# Nanobody interface review: an Asp23/Gls24 family envelope stress response protein

The nanobody covers a loop near the target's N-terminus, the helix that follows it, and the end of a later helix. The target is an Asp23/Gls24 family envelope stress response protein from Chloroflexota.

Target sequence: MSETNPLGNIFVSHRAIASIAHMAAIESYGVVGLAAKNLAEDLANKIVKDPSKGVEVEFKDDGIIVDLYIIVEYGTRIKMVTSSVAENVRYQIEKWLELPVKEVNVHVRGLRISDTD

Starting nanobody: QVQLVESGGGLVQTGGSLRLSCAASGRTFSNAIVGWFRQAPGKEREFVSSINWSLGITFYANSVKGRFTISRDNAKNTVYLQMNSLKAEDTAVYYCAAAGPDRPRPFRQETFDYWGQGTQVTVSS

Here is the predicted structure of the unmutated complex.
């Protein structure tokens, strides 16, 4: 499951990290939800409910790499949204786990009009 | 006021199983982080497992990963620790602990504000 355990005696699963990343992304301004990475699904741009479907985690010797696939609210500044997501994801993972994060890569899979007023 | 009550401890043979329960009286676990720690005689208390109720995120000590499973039952306001493939080294007093949902590092003793009295688990051959 994991090649490294940066906490030494504590196991941290890919799913736990993906859940924290998902939470951080969803609470970021301009994010409607996460989407699956694979385009093979007939429903590309579908918001996924399982945190592990829109987040990929790779363990490296000196930290982790996190890839997120997000759907952004139409009319927002995409580069600002992706930057904000990356910062918040790194912050929450490091805060929660004391786990070094090498990279957070944010991929925009789609745009949606939010129907929240 | 939260009072935590552990149950389910006892004597079991190597390779056996036990399920520990942690019930809260007073307040619900609905947004709490709940953890299990253990202390063998002459040793420091060590982390076993924890769960964030709202996110369902779980953590395990490497020594128990794959053998122990933490879970919750929101309807009964109870957290369980299923312990399988028990070894002599698992012999200890097991403590349930709880913290608010925003507390980071849910594997450090300092994270937890409330502690139960403990339940003895003894694994013999």
């Amino acid at each position: 499951m994991s090649e490294t355990n940066p906490l030494g005696n504590i196991f941290v699963s890919h799913r736990a990290i993906a859940s924290i990343a998902h939470m951080a992304a969803i609470e970021s301004y301009g994010v409607v939800g996460l989407a699956a990475k694979n385009l093979a699904e007939d429903l590309a741009n579908k918001i996924v409910k399982d945190p592990s479907k829109g987040v990929e985690v790779e363990f490296k010797d000196d930290g982790i790499i996190v890839d997120l696939y997000i759907i952004v609210e139409y009319g927002t500044r995409i580069k600002m949204v992706t930057s904000s997501v990356a910062e918040n994801v790194r912050y929450q993972i490091e805060k929660w786990l004391e786990l070094p994060v090498k990279e957070v890569n944010v991929h925009v899979r789609g745009l949606r009009i939010s129907d929240t007023d | 006021q939260v009072q935590l009550v552990e149950s389910g401890g006892g004597l079991v043979q190597t390779g056996g199983s036990l399920r520990l329960s942690c019930a809260a009286s007073g307040r619900t676990f609905s947004n709490a982080i709940v953890g299990w720690f253990r202390q063998a005689p002459g040793k420091e208390r060590e982390f076993v497992s924890s769960i964030n109720w709202s996110l369902g995120i779980t953590f395990y000590a490497n020594s128990v990963k794959g053998r122990f499973t933490i879970s919750r039952d929101n309807a009964k306001n109870t957290v369980y620790l299923q312990m399988n493939s028990l070894k002599a080294e698992d012999t200890a007093v097991y403590y349930c602990a709880a913290a608010g949902p925003d507390r980071p590092r849910p594997f450090r003793q300092e994270t937890f504000d409330y502690w139960g009295q403990g339940t003895q688990v003894t694994v013999s051959s």

At the start, the binder's framework lies along target residues Gly8 to Phe11, CDR2 meets target Ala16 and Met23, and CDR3 covers target Lys95 to Glu98. All structures and binding effects are computed, not measured, and may be mistaken.

## The Ala16 helix and the binder loops

L55D/I57K/P101F appears to impair predicted binding severely. In the starting binder, Leu55 rests on target Met23, Ile57 on Ala16, and Pro101 grazes Trp96. The variant cannot be placed reliably. Putting charges at hydrophobic contacts is a plausible cause, though no mutation is isolated.

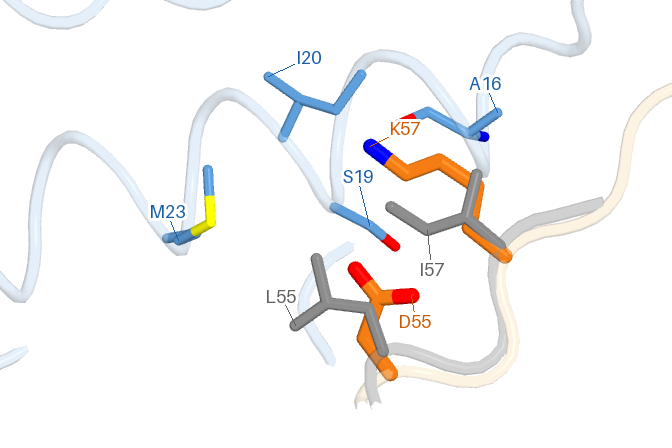
I57K and L55D overlaid on the earlier pose, with old side chains gray, new ones orange, and target Ala16, Ser19 and Met23 blue. Throughout, dashed lines are the polar contacts of just the one model drawn; some don't hold up in repeat predictions, and the text doesn't count them.

There is reason to expect that I57V/F107Y makes binding much weaker. Binder Phe107 sits among target Leu7, Ile10 and Leu97. The variant adds a hydroxyl there and trims the side chain facing Ala16, but yields no dependable structure to show which matters.

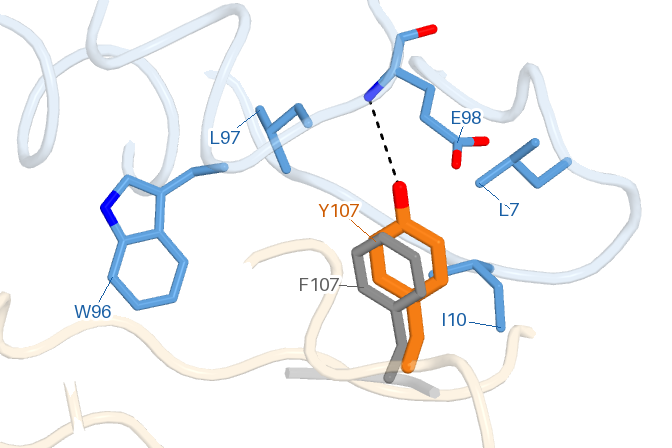
F107Y among target Leu7, Ile10, Leu97 and Glu98.

The binder bearing A32G/G56E/I57V is predicted to engage the target more tightly than the starting design, and becomes the best design so far. Its Val57 keeps the contact with target Ala16, while positions 32 and 56 make no lasting contact before or after, leaving the gain unexplained.

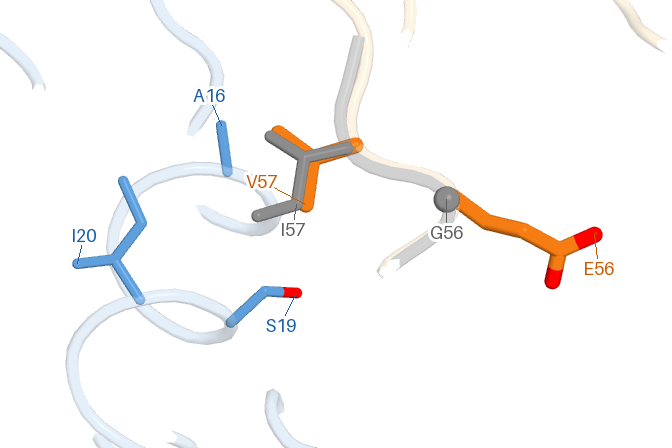
I57V and G56E near target Ala16, Ser19 and Ile20.

## Around Trp96 and Glu98

D102N appears to improve predicted binding and is carried forward. Both side chains only brush target Trp96. Elsewhere, binder Leu55 gains contact with target Ser19 and binder Phe107 with Glu98, while binder Pro106 eases off Trp96. Removing the charge may let CDR3 settle differently.

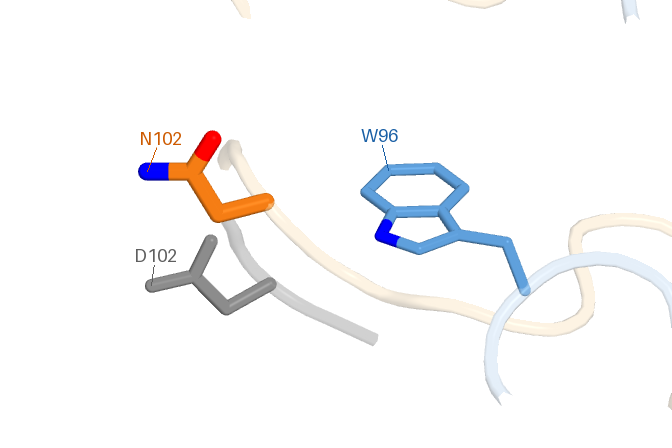
D102N beside target Trp96.

R105Y is expected to make binding much weaker. Binder Arg105 forms a salt bridge with target Glu98 and hydrogen bonds to the backbone of Lys95 and Trp96. Tyrosine cannot supply the charge pair, which may be why no convincing complex emerges.

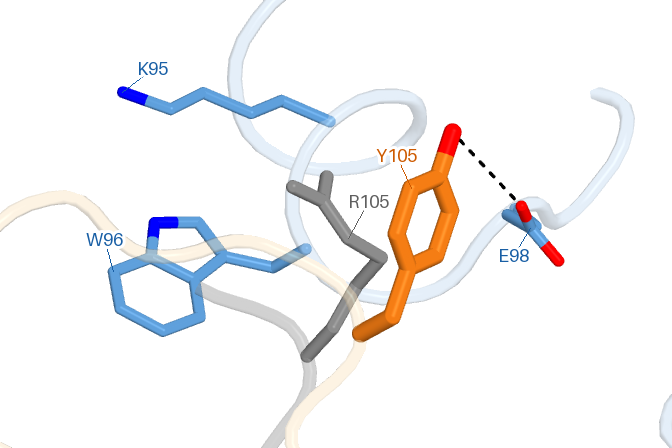
R105Y with target Lys95, Trp96 and Glu98.

With L55I/P106V, the modelled binder holds the target far less tightly than the best design so far. Its Leu55 had spanned target Ser19, Met23 and Trp96, with Pro106 skimming Trp96. The variant's placement is uncertain; branching next to the backbone could disturb either loop.

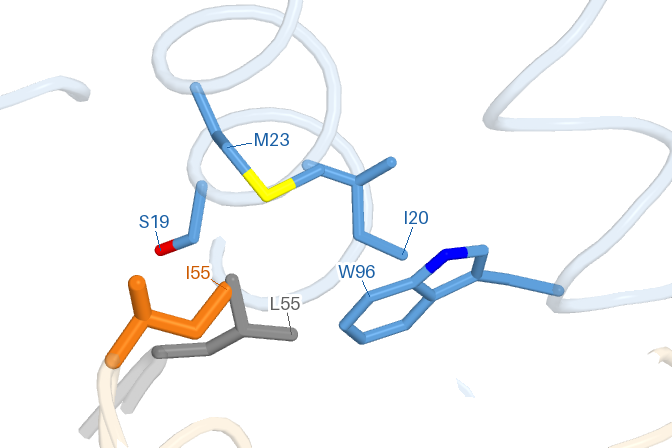
L55I with target Ser19, Met23 and Trp96.

P106G appears to impair computed binding greatly, leaving no trustworthy bound structure. Binder Pro106 makes little contact with target Trp96, so its value probably lies in restraining CDR3, which flexible glycine would not do.

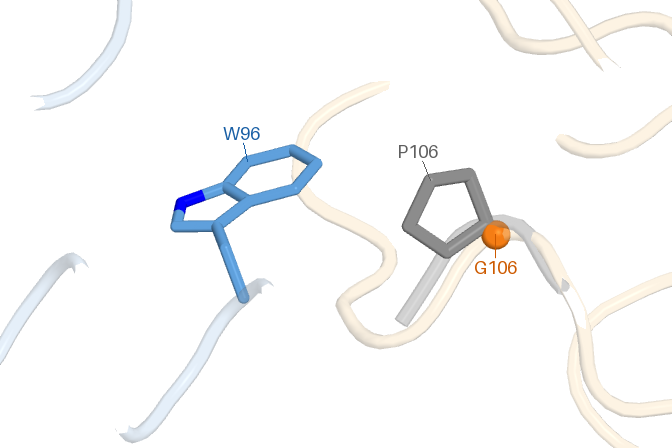
P106G next to target Trp96.

There is reason to expect much weaker binding from R103Y. Both residues merely graze target Trp96, but binder Leu55 loses target Ser19 and Trp96, and binder Val57 loses Arg15. A change in CDR3 thus seems able to loosen CDR2.

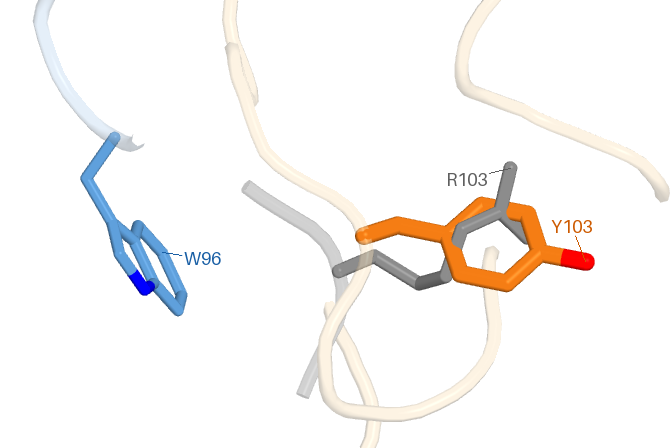
R103Y near target Trp96.

The binder bearing R103I/F107W is predicted to engage far less tightly, with no well-defined position on the target. Its Arg103 had been peripheral, whereas Phe107 lay against target Ile10, Leu97 and Glu98. Tryptophan may be too bulky there, but losing Arg103 could be enough.

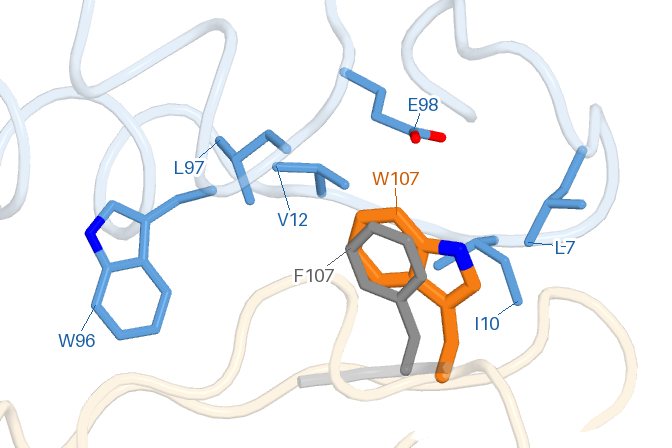
F107W among target Ile10, Leu97 and Glu98.

F107H appears to impair modelled binding. Binder His107 keeps target Ile10 and hydrogen bonds to Glu98, but gives up Leu97. Binder Leu55 also loses target Met23, and binder Asn62 trades Phe11 for Ile10. The polar bond seemingly fails to repay the lost hydrophobic packing.

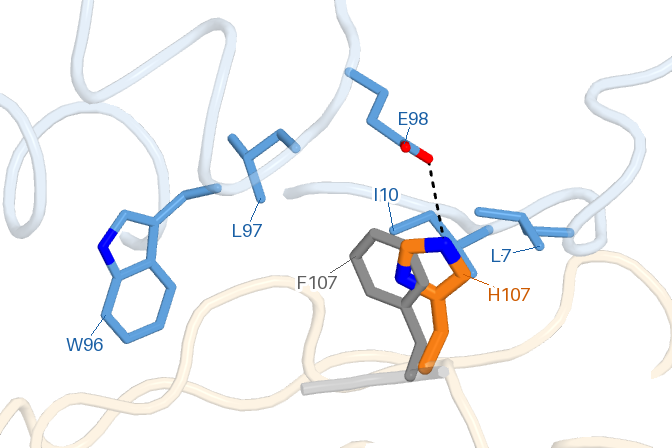
F107H with target Ile10, Leu97 and Glu98.

R105V/F107S is expected to weaken binding greatly, and gives no credible complex. It removes both the charge facing target Glu98 and the ring covering target Ile10 and Leu97, and either loss could account for the result.

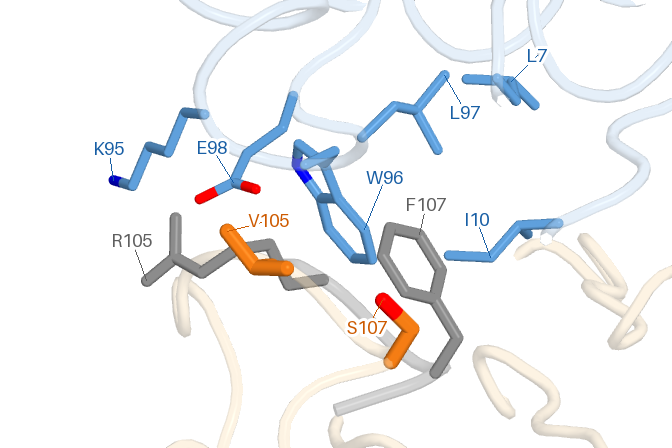
F107S and R105V facing target Ile10 and Lys95 to Glu98.

## The CDR2 contact at Arg15 and Ala16

The binder bearing V57P is predicted to hold the target far less tightly than the best design so far. Its Val57 had rested against target Arg15 and Ala16. Proline lacks a backbone NH and may distort CDR2, though the variant's structure is too uncertain to tell.

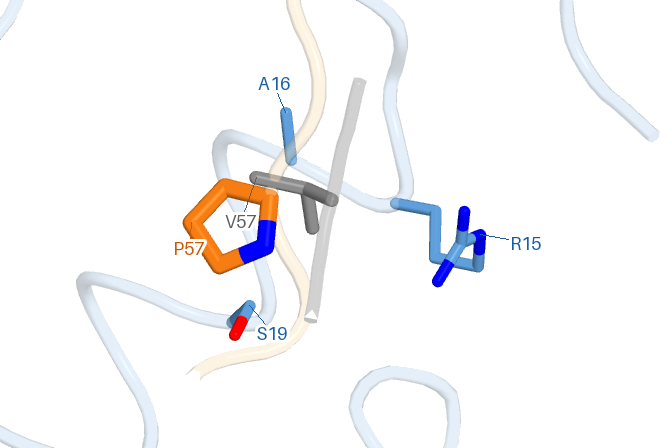
V57P beside target Arg15, Ala16 and Ser19.

V57Q appears to damage predicted binding severely, again without a reliable placement. Glutamine is longer and more polar than valine, and probably suits the close approach to target Ala16 poorly.

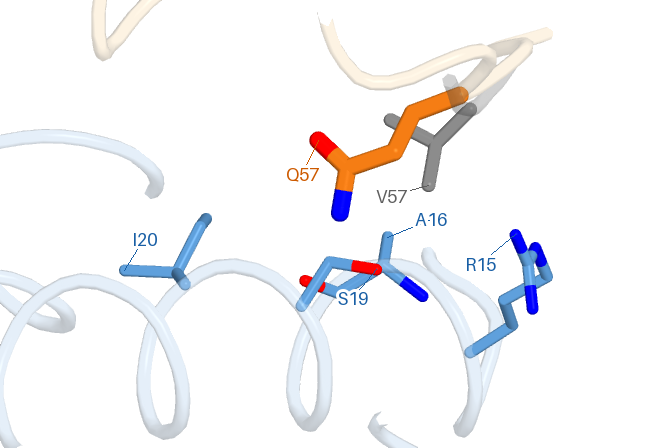
V57Q overlaid on the earlier pose, with target Arg15, Ala16, Ser19 and Ile20.

There is reason to expect that V57A makes binding neither stronger nor weaker, so valine stays. Binder Ala57 keeps target Ala16 but loses Arg15. In possible compensation, binder Glu56 forms a salt bridge with Arg15, and the backbone of binder Leu55 hydrogen bonds to target Ser19.

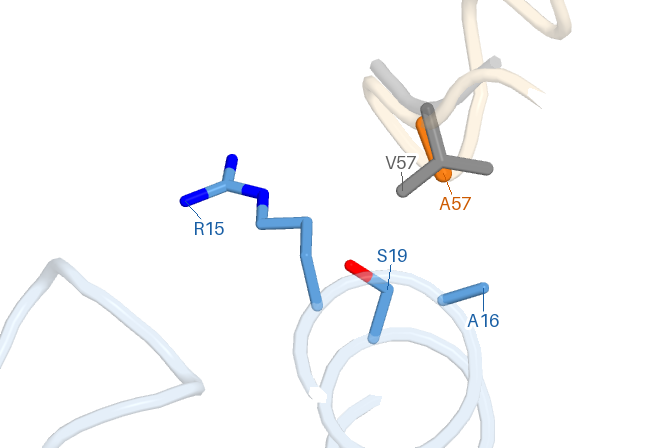
V57A near target Arg15, Ala16 and Ser19.

## The Leu97 patch and the CDR1 edge

The binder bearing N52H/F107Y is predicted to engage the target more tightly, and becomes the best design so far. Its His52 lies against target Trp96, which asparagine hardly reached. Binder Tyr107 retains the ring's contacts and adds hydrogen bonds to target Glu98 and the Leu97 backbone. Binder Ile33 and Pro106 close onto Trp96, while Leu55 loses target Ser19 and Trp96, and Val57 loses Arg15.

Neither mutation can take sole credit. F107Y fares badly when paired with I57V in the starting design, so its effect may depend on the surrounding sequence.

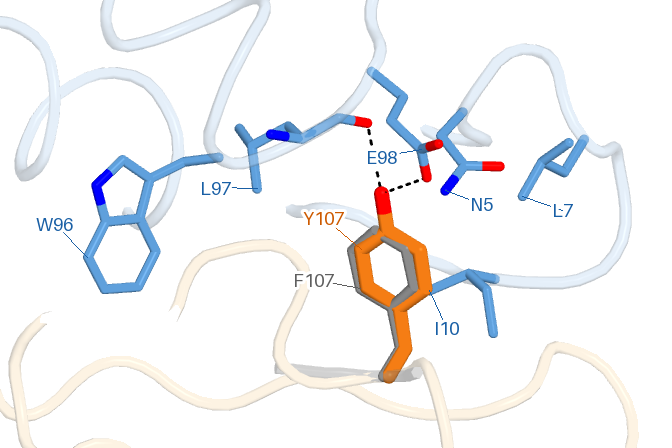
F107Y surrounded by target Asn5, Leu7, Ile10, Leu97 and Glu98.

Y107V/R108K appears to impair computed binding heavily, and the complex becomes ill-defined. Valine lacks the ring and hydroxyl of binder Tyr107. Lysine keeps the charge of binder Arg108 but may not reproduce its salt bridge with target Glu98. These effects cannot be separated.

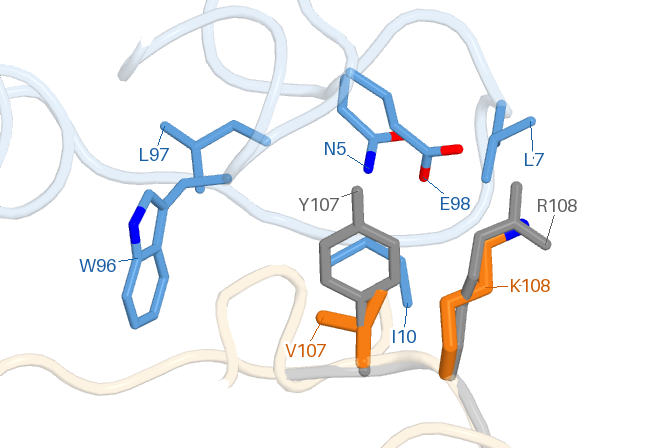
Y107V and R108K overlaid on the earlier pose, with target Ile10, Leu97 and Glu98.

F29L is expected to make binding weaker. Neither residue has a persistent contact with the target, so the interface offers no explanation. Binder Phe29 may instead support the fold of CDR1.

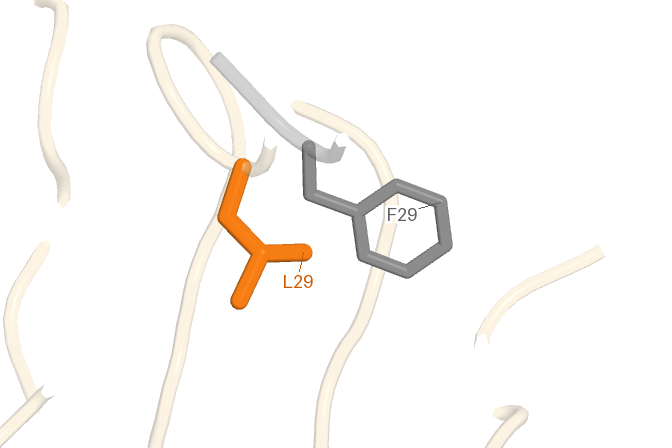
F29L, with no target residue close enough to draw.

## The whole interface

The best design overall carries A32G/N52H/G56E/I57V/D102N/F107Y. It is predicted to bind far better than the start, with moderate confidence in its modelled interface.

Final nanobody: QVQLVESGGGLVQTGGSLRLSCAASGRTFSNGIVGWFRQAPGKEREFVSSIHWSLEVTFYANSVKGRFTISRDNAKNTVYLQMNSLKAEDTAVYYCAAAGPNRPRPYRQETFDYWGQGTQVTVSS

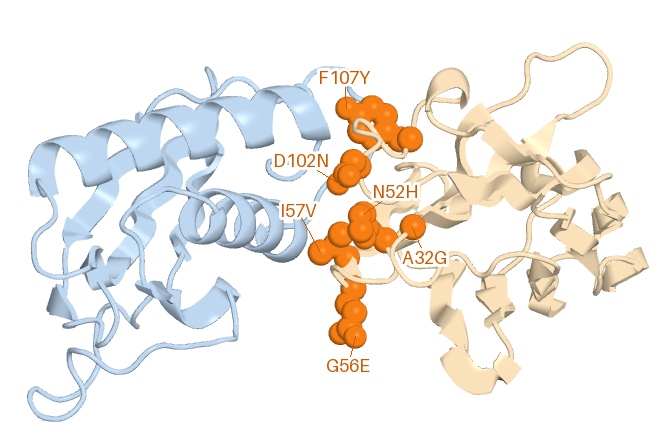
The final complex, with the target pale blue, the binder pale orange and the mutated side chains as orange spheres.

The predictions favor a binder that surrounds target Trp96, here with Ile33, His52, Pro104 and Pro106, and presents Arg105 and Arg108 to target Glu98. Binder position 107 does best with a six-membered aromatic ring over target Ile10 and Leu97, with tyrosine favored alongside His52. On the Ala16 helix, the preferred binder residues are valine or alanine at 57 and leucine at 55, although Leu55 is never changed alone. The framework's Phe47, Tyr60, Asn62 and Lys65 hold the target's N-terminal loop, partly through backbone hydrogen bonds, and remain untested.

The predictions disfavor proline or long polar side chains at binder position 57, histidine at 107, and replacement of Arg105. Small residues and tryptophan at 107 also fare poorly, though they are tried only in combinations. Binder Phe29, Arg103 and Pro106 are best retained, since replacing them weakens predicted binding even where they make little or no contact.